# Side-chain changes in a minibinder for an ANTAR domain protein

Target, an ANTAR domain protein from Pseudonocardia: MLTGSSGTQLLRGCGDDPAFRATRSPYLVLDPDLRIVAANPAYCTATFRTPEELAGRPVFEVFPDNPDLPGADGVTNLTASLEQVLRFGRRDRMVVQRYDVRMPAGDDGFVERVWLPVNSPLRCPDGRVIGVLHHVEDVTEVLAAGSGAEIAGAALRSLAEENASLRDRFARHTSIEQAKGVLMASRRCTADEAFHLLRKLSHDTNTKLYTVAEMLLAEQAG

Starting binder, 65 residues: SDEDEEEVEEMLKMLRSIFDLFKARNPDEKISFEEFLKFFKEQAGGIEITENFKKVIPLFKKSQQ

The predicted pose of the binder on its target:
């Protein structure tokens, strides 16, 4: 197994975040090698997959282009967007994408899907981009329904501020995980003991846990 | 600022792309791009949006003239 960078390790467990799991919007977390770290329930529903079918897999192994669609370019376009986000650390709001989904084994080929994707960088505390938060809105049915109000509604959901909130939550998660790693190495203690130390410092200083983690990491870089 | 202008242009490209696809798939629909933007603006009151989105509506009106 290629665990890749320390960035992949820092994102481990991010899929358990309650907001990520509860939202009706489909979200996927990718690491720098474009492997799936986490998918929320809405994403699994929209793509006919379980979390087990997705976890750890290269995204384009699970979601290849439809070979029966002439000129299918979902993989090309999504690759370009994801790599620009990883390279430059800037959100990319893609134009509408036709990207059909292969049905699970035992079913017929591909199902048409049309998406509005937004790809956003996920950062560790030192500012390095360690992954991508991939948001899609499924507009297939609203396009077929022929209502301008419904299409406008779908476009608005792709513009919502929820993405920024999830990015902030994941950044705090990675700071705490990295600080635990530093303490485990310096104190030769377990992850649980390291977490307890951070919580104690947080309580003793009346400072939020992630802020204590960030202060520890800044001291380590000095 | 240049970053705000780039974000607004990004939003315009996205909105145009889905509107154009909508028209291609619904050729009998008589909705104009201006009517589409009206639905968009009306629905924005019910969804939290960014300051850059608020700049998009006037530019769409100009792009349709």
């Amino acid at each position: 197994m290629l665990t890749g960078s320390s960035g992949t390790q820092l994102l481990r467990g991010c899929g358990d975040d309650p907001a990520f799991r509860a939202t009706r919007s489909p979200y996927l977390v990718l690491d720098p090698d474009l492997r799936i770290v986490a998918a929320n329930p809405a994403y699994c529903t929209a793509t006919f997959r379980t979390p087990e079918e997705l976890a750890g897999r290269p995204v384009f192994e699970v979601f290849p282009d439809n070979p029966d669609l002439p000129g299918a370019d979902g993989v090309t376009n999504l690759t370009a967007s994801l790599e620009q986000v990883l390279r430059f650390g800037r959100r990319d709001r893609m134009v509408v994408q036709r990207y059909d989904v292969r049905m699970p084994a035992g079913d017929d080929g591909f199902v048409e899907r049309v998406w509005l994707p937004v790809n956003s960088p996920l950062r560790c505390p030192d500012g390095r981009v360690i992954g991508v938060l991939h948001h899609v809105e499924d507009v297939t049915e609203v396009l077929a329904a022929g209502s301008g109000a419904e299409i406008a509604g779908a476009a608005l959901r792709s513009l919502a501020e929820e993405n920024a909130s999830l990015r902030d939550r994941f950044a705090r998660h990675t700071s705490i995980e990295q600080a635990k790693g530093v303490l485990m190495a310096s104190r030769r203690c377990t992850a649980d003991e390291a977490f307890h130390l951070l919580r104690k410092l947080s309580h003793d200083t009346n400072t939020k846990l992630y802020t204590v983690a960030e202060m520890l990491l800044a001291e380590q870089a000095g | 600022s240049d970053e705000d202008e780039e974000e607004v242009e990004e939003m315009l490209k996205m909105l145009r792309s889905i509107f154009d696809l909508f028209k291609a798939r619904n050729p009998d629909e008589k909705i104009s791009f201006e009517e589409f933007l009206k639905f968009f603006k009306e629905q924005a009151g019910g969804i939290e949006i960014t300051e850059n989105f608020k700049k998009v509506i006037p530019l769409f009106k100009k792009s349709q003239q």

The site had two main parts. A target loop carried the charged residues R90, R91, D92 and R93, followed by V95 and V96. Beside it lay a largely nonpolar surface formed by L116, V139, L143 and a helix running from G148 to A160. Helix 1 of the binder spanned both parts, while helix 2 and the start of helix 3 rested against the target helix.

All structures and outcomes here were computed rather than measured, and real binding may differ. Each mutant was made from, and compared with, the best design up to that point, called the reference. Mutations always refer to the binder.

## Helix 1 and its neighbors

The predicted affinity of K13L/R25M stood far below that of the reference, which was the starting design. In helix 1, K13 had rested against target V95, and R25 had formed a salt bridge with target E112 despite lying near the positive R98. The mutant could not be placed on the target with confidence. Methionine cannot form a salt bridge, which offered one explanation, but the two mutations were not separated.

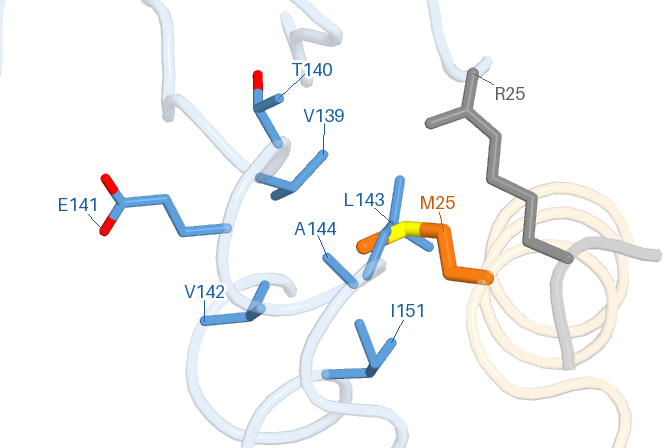
R25M near target V139, L143 and I151, with the mutant laid onto the earlier design's pose; in the close-ups the old side chain is gray, the new one orange and the target's residues blue. Throughout, dashed lines are the polar contacts of just the one model drawn; a bond that most other predictions lack is treated as absent in the text.

L21F/F40L had a favorable predicted effect on binding and became the reference. In helix 1, F21 kept the leucine's contacts with target V96 and L143 and also reached V114. In helix 2, the smaller L40 stayed against target A152 and L156 but drew back from A155 and L159. Elsewhere, binder I31 gained a contact with target G148, and binder E10 lost its salt bridge to target R93. The new ring may have filled spare room while the leucine let helix 2 settle differently, although neither mutation could be credited alone.

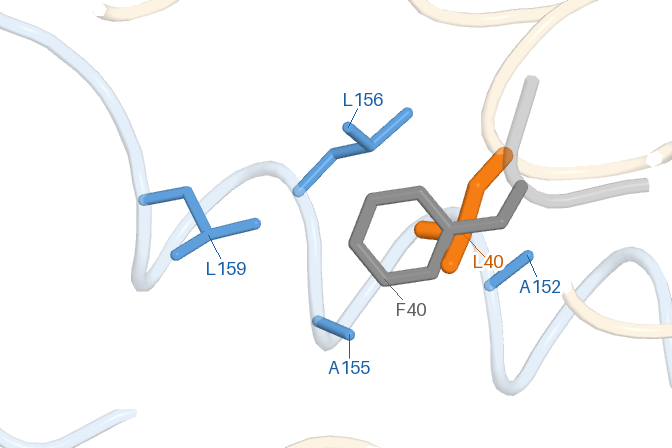
F40L beside target A152, A155, L156 and L159.

E3K/S17A was predicted to underperform the reference by a wide margin. Binder S17 had packed against target V95 and hydrogen-bonded to the backbone of V96, a bond that an alanine side chain cannot make. E3 had only grazed target R90, but lysine brought a positive charge toward that arginine. Either change might explain why no reliable binding pose emerged.

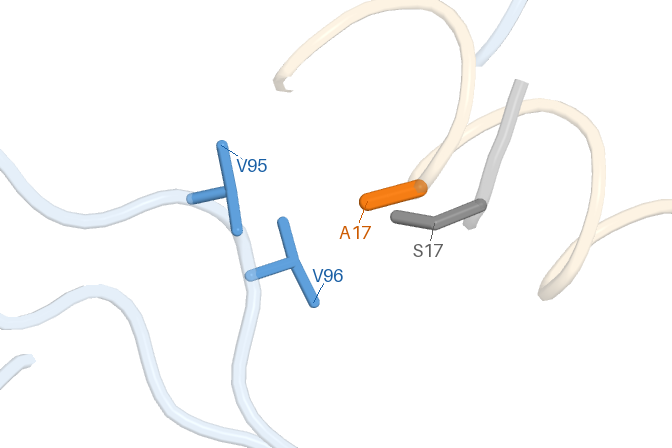
S17A beside target V95 and V96.

For M11I/N26D, the computed advantage lay heavily with the reference. I11 touched target L159 as methionine had. In the loop after helix 1, however, D26 lost the hydrogen bond that N26 had made to the backbone of target L143. Asparagine can donate a hydrogen to a backbone carbonyl, whereas charged aspartate cannot, so this was a plausible cause. Packing also shifted along helix 1, where I18 traded target V139 for A155, and the isoleucine at position 11 may have contributed.

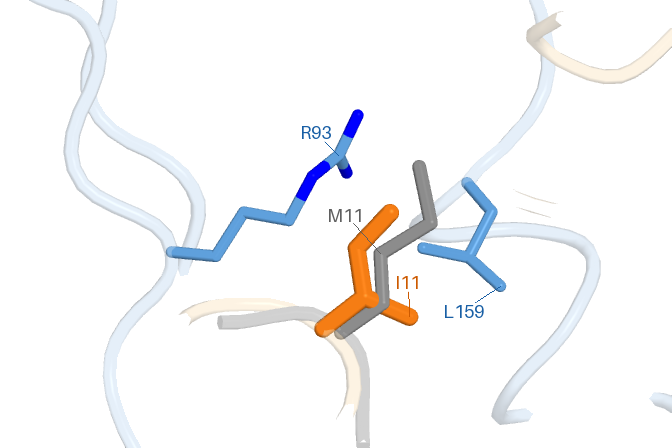
M11I beside target R93 and L159.

S17M was predicted to reduce binding sharply. This time the serine was changed alone, and again the complex had no dependable pose. Methionine offered more nonpolar surface to target V95 and V96, but it removed the hydroxyl and needed much more room. Apparently, extra hydrophobic bulk could not replace a small polar group fitted against the target backbone.

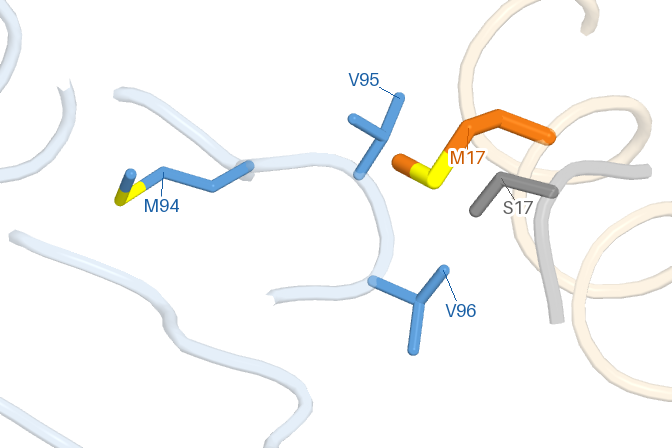
S17M near target M94, V95 and V96, with the mutant laid onto the earlier design's pose.

## Helix 2 and the target loop

Modelled binding of E6M/F39W was much worse than that of the reference. Binder E6 had formed a salt bridge with target R90, which M6 merely brushed. F39 had covered target G148 and A149, but W39 retained only G148, and binder I31, F36 and Q43 also lost contacts along that helix. Glycine and alanine make a flat surface that allows close approach, so the larger ring may have held helix 2 away. Its effect could not be distinguished from that of the lost charge pair.

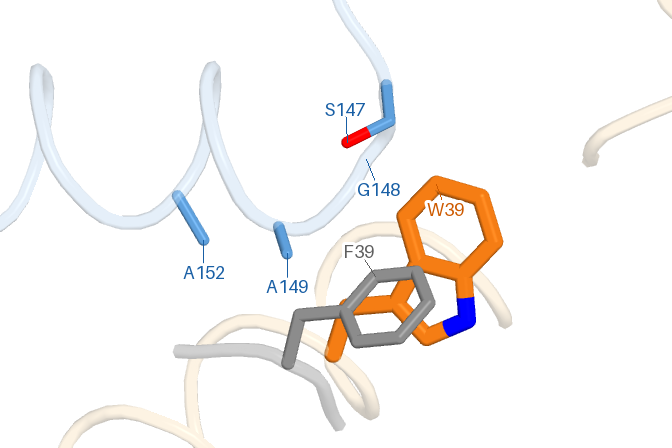
F39W beside target S147, G148, A149 and A152.

The expected affinity of E7D/L40K fell far below that of the reference. Binder E7 had packed against target R91 and formed a salt bridge with it, while L40 had sat on target A152 and L156. Aspartate kept the charge but shortened its reach, and lysine put a charge on a nonpolar patch. Burying that charge was a likely cost, though the uncertain pose left no new contacts to examine.

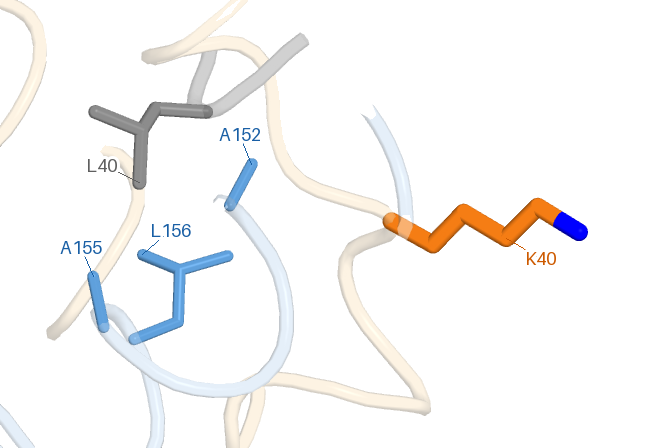
L40K near target A152, A155 and L156, with the mutant laid onto the earlier design's pose.

The computed effect of S17T was strongly unfavorable. Threonine preserved the hydroxyl, yet this mutant also lacked a trustworthy pose. Its extra methyl group may have crowded target V95 and V96, turned the hydroxyl away from the backbone, or strained the binder helix. Together with the alanine and methionine mutants, the result suggested that position 17 needed both a hydroxyl and a small, unbranched shape.

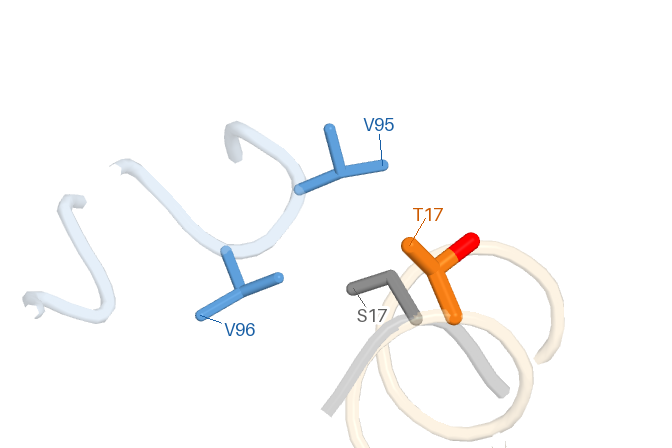
S17T near target V95 and V96, with the mutant laid onto the earlier design's pose.

F39I/A44R roughly paralleled the reference in predicted binding and was not carried forward. I39 shifted along the target helix from G148 and A149 to A149 and A152. R44, like the alanine before it, only skimmed target L156. Binder I31 and F53 lost their contacts with target G148 and L156, respectively, at no clear net cost. Position 39 thus seemed able to accept a nonpolar side chain without a ring, at least alongside R44.

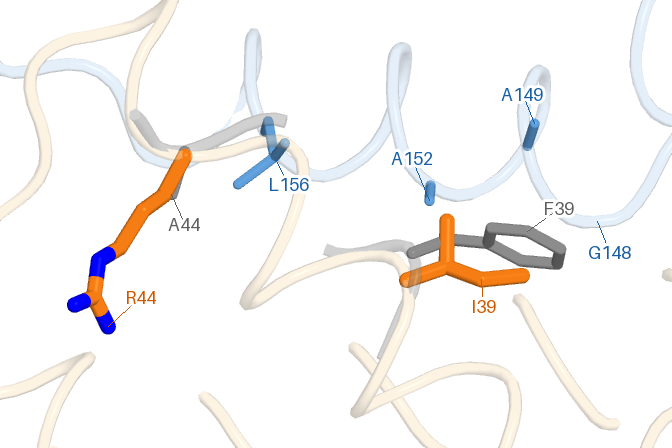
F39I and A44R beside target G148, A149, A152 and L156.

## The acidic end of helix 1

For E6Q/E10Y, the prediction gave a large advantage to the reference. Besides removing the salt bridge from binder E6 to target R90, the mutations replaced a closely engaged glutamate. E10 had paired with target R91, packed on R93 and hydrogen-bonded to the R93 backbone, although it also lay near the negative D92. No convincing pose was found. Tyrosine may have been too bulky for this setting, the charge at position 6 may have been needed, or both.

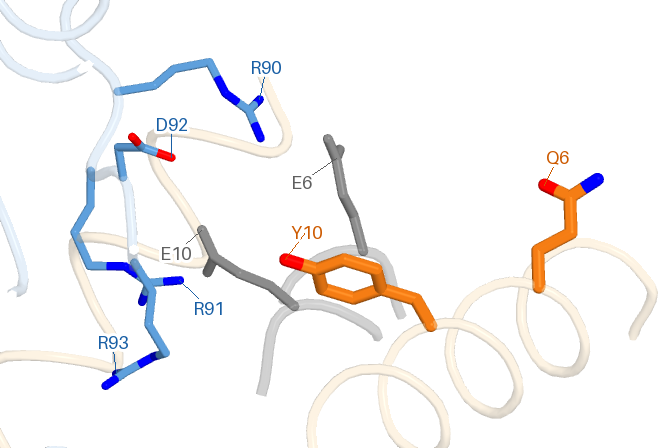
E10Y and E6Q near target R90, R91, D92 and R93, with the mutant laid onto the earlier design's pose.

E3R/L15V was predicted to weaken binding greatly. R3 placed a positive charge close to target R90, and V15 lost the leucine's light touch on target A155 and L159. Binder E7 also stopped packing on target R91, and I31 left G148. Repulsion at position 3 would fit the earlier lysine result, but both basic residues came with a second mutation. Valine, for its part, is shorter than leucine and less suited to a helix.

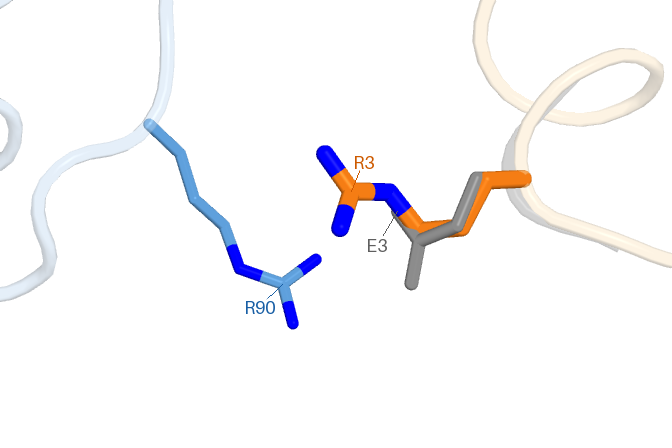
E3R beside target R90.

Predicted binding of E10Q was better than that of the reference, and it became the new reference, with F21 and L40 retained. Glutamine kept the packing on target R93 and the hydrogen bond to its backbone. It gave up the salt bridge to R91, but replaced the like-charge encounter with D92 by a hydrogen bond. Farther away, binder T50 gained a contact with target A160, while E7 lost its packing on R91.

Because this was a single mutation, the gain belonged to Q10. The amide has nearly the shape of glutamate, and unlike tyrosine it probably relieved the repulsion without disturbing the fit. Even in a loop rich in arginine, one nearby aspartate could apparently decide which side chain was preferred.

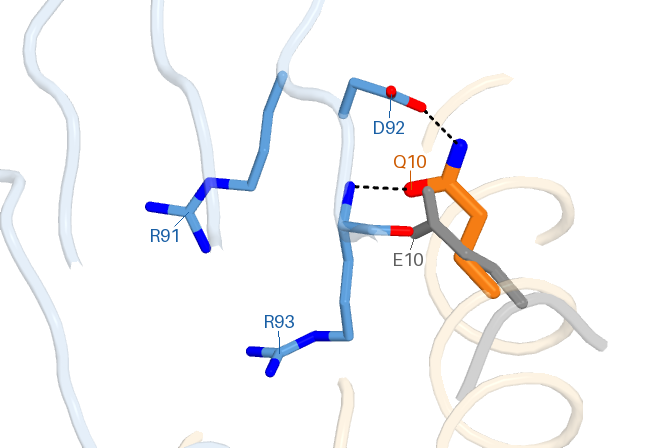
E10Q beside target R91, D92 and R93.

## The nonpolar surface and its edges

The modelled affinity of F21I/Q43N stood well below that of the reference, a large loss. I21 still touched target V96 and L143 but no longer reached V114. In helix 2, the shorter N43 lost the glutamine's hydrogen bond to the backbone of target A149. Binder Q10 and M14 also stopped packing on target R93, and F22 left L143. New contacts from binder R25 and E48 evidently did not compensate, and insufficient reach at either mutated position may have been responsible.

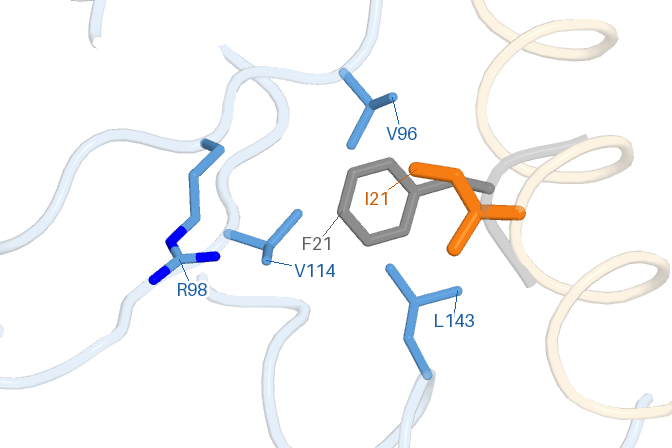
F21I beside target V96, R98, V114 and L143.

I18V/F21S had an unfavorable predicted effect. Binder I18 had packed among target L116, V139 and I151, but valine reached only L116. S21 kept target L143 while losing V96 and V114. Both mutations therefore probably left nonpolar space unfilled. A new salt bridge from binder E7 to target R93 and a backbone hydrogen bond from T50 to target E161 may have softened the loss, but the contacts did not clearly explain why it was milder than for F21I/Q43N.

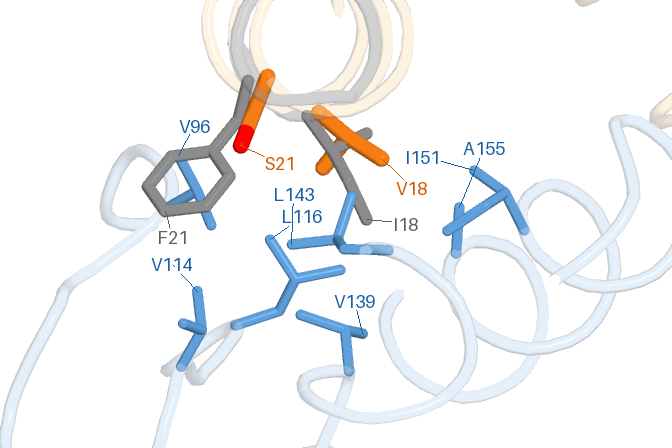
I18V and F21S among target V96, V114, L116, V139, L143, I151 and A155.

T50L/F53W approximately matched the reference in computed binding and was not adopted. T50, in the loop before helix 3, had touched target A160 and E162, while F53 had packed on target L156 and L159. Neither replacement made a steady contact, and binder E48 came near the like-charged target E162. The absence of a clear penalty suggested that this edge of the interface contributed little.

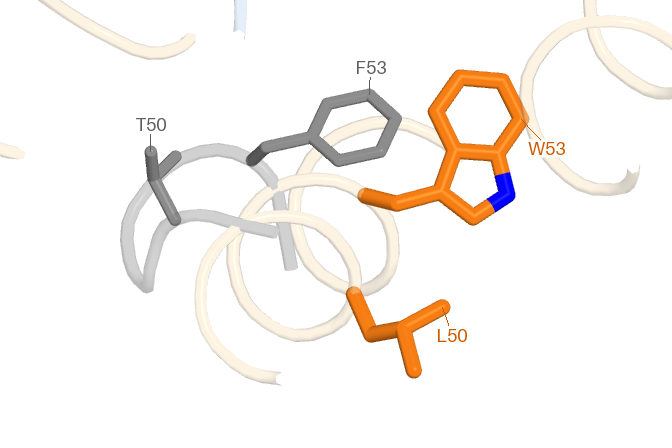
T50L and F53W, with the old binder laid onto the new pose and no target residue close enough to be drawn.

For F39R/E51F, the predicted advantage went to the reference by a large margin. R39 made only glancing contact with target G148, A149 and A152, which offered no acidic partner for its charge. In helix 3, F51 gained packing on target L159 where glutamate had made no lasting contact. Meanwhile, binder E6 lost its salt bridge to target R90. Compared with phenylalanine and isoleucine, arginine probably covered the flat patch poorly, although F51 could also have shifted the binder.

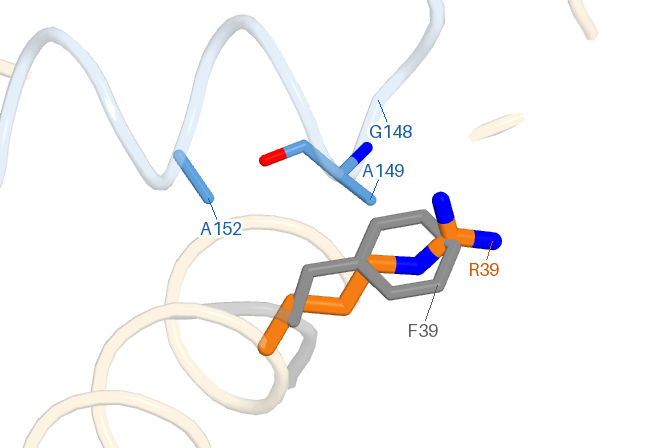
F39R beside target G148, A149 and A152.

M14Y/R25E was expected to reduce binding severely. Y14 kept the methionine's contacts with target R93 and L159 and added a hydrogen bond to S158, but it lost L116. Nearby, binder Q10 lost its hydrogen bonds and packing at target D92 and R93, suggesting that the rigid ring had displaced this part of the interface. The charge reversal at position 25 also abolished the salt bridge to target E112, so the loss had more than one possible source.

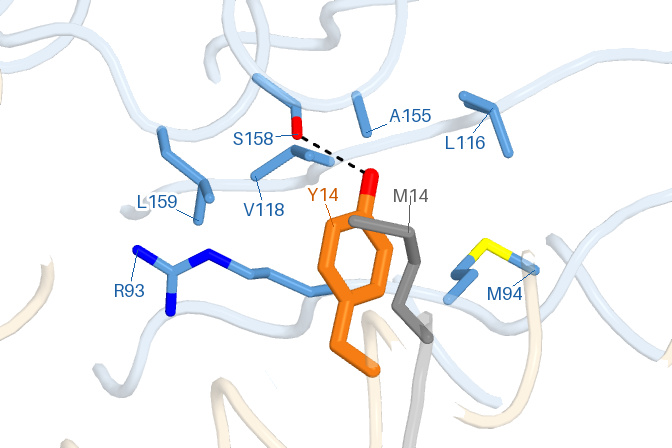
M14Y among target R93, L116, A155, S158 and L159.

Predicted binding of R25K was worse than that of the reference. Lysine kept the salt bridge to target E112 and avoided the close approach to R98, which might have seemed helpful. However, binder F22 lost its contact with target G148, and T50 lost A160. The local contacts did not explain the decline. Arginine's broader charged group may have positioned the helix better, a role that methionine and glutamate would not have filled either.

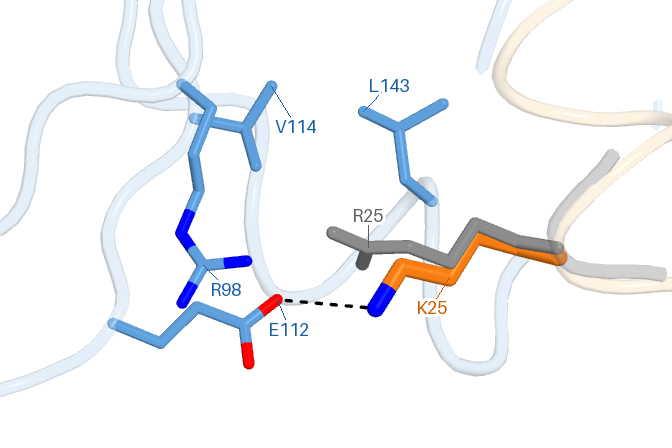
R25K beside target R98, E112, V114 and L143.

## What this target wants from a binder

The best design carried E10Q/L21F/F40L. It was predicted to bind better than the starting design, and its interface was modelled with confidence.

Final binder: SDEDEEEVEQMLKMLRSIFDFFKARNPDEKISFEEFLKFLKEQAGGIEITENFKKVIPLFKKSQQ

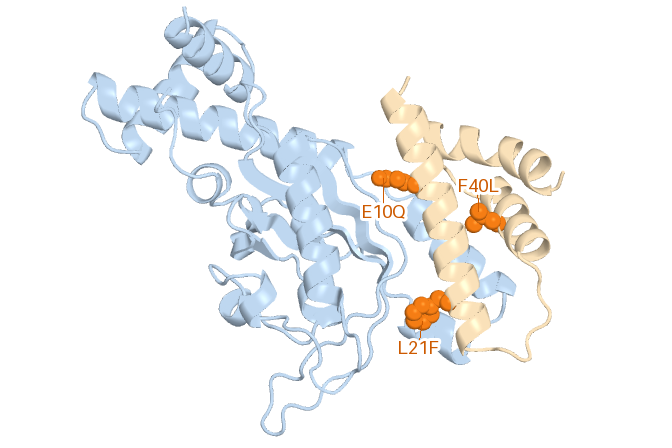
The whole final complex, with the target pale blue, the binder pale orange and the side chains that differ from the start shown as orange spheres.

The predictions favored precisely fitted polar residues along helix 1, and single mutations gave the clearest evidence for them. Position 17 called for serine against the backbone of target V96. Position 10 preferred neutral glutamine beside target D92 and R93, and position 25 preferred arginine to lysine opposite target E112.

Evidence from paired mutations was less specific. It favored a nonpolar center of binder M14, I18 and F21, with the ring reaching target V114. On helix 2, it supported leucine at position 40 and phenylalanine or isoleucine at position 39. It also favored keeping glutamates at positions 3, 6 and 7 near target R90 and R91, and keeping N26 and Q43 as hydrogen-bond partners for the target backbone. Binder positions 44, 50 and 53 appeared more tolerant.

The predictions argued against positive charge facing target R90, charged side chains on the nonpolar face of the target helix, smaller residues at binder positions 18 and 21, and added bulk at positions 14, 17 and 39.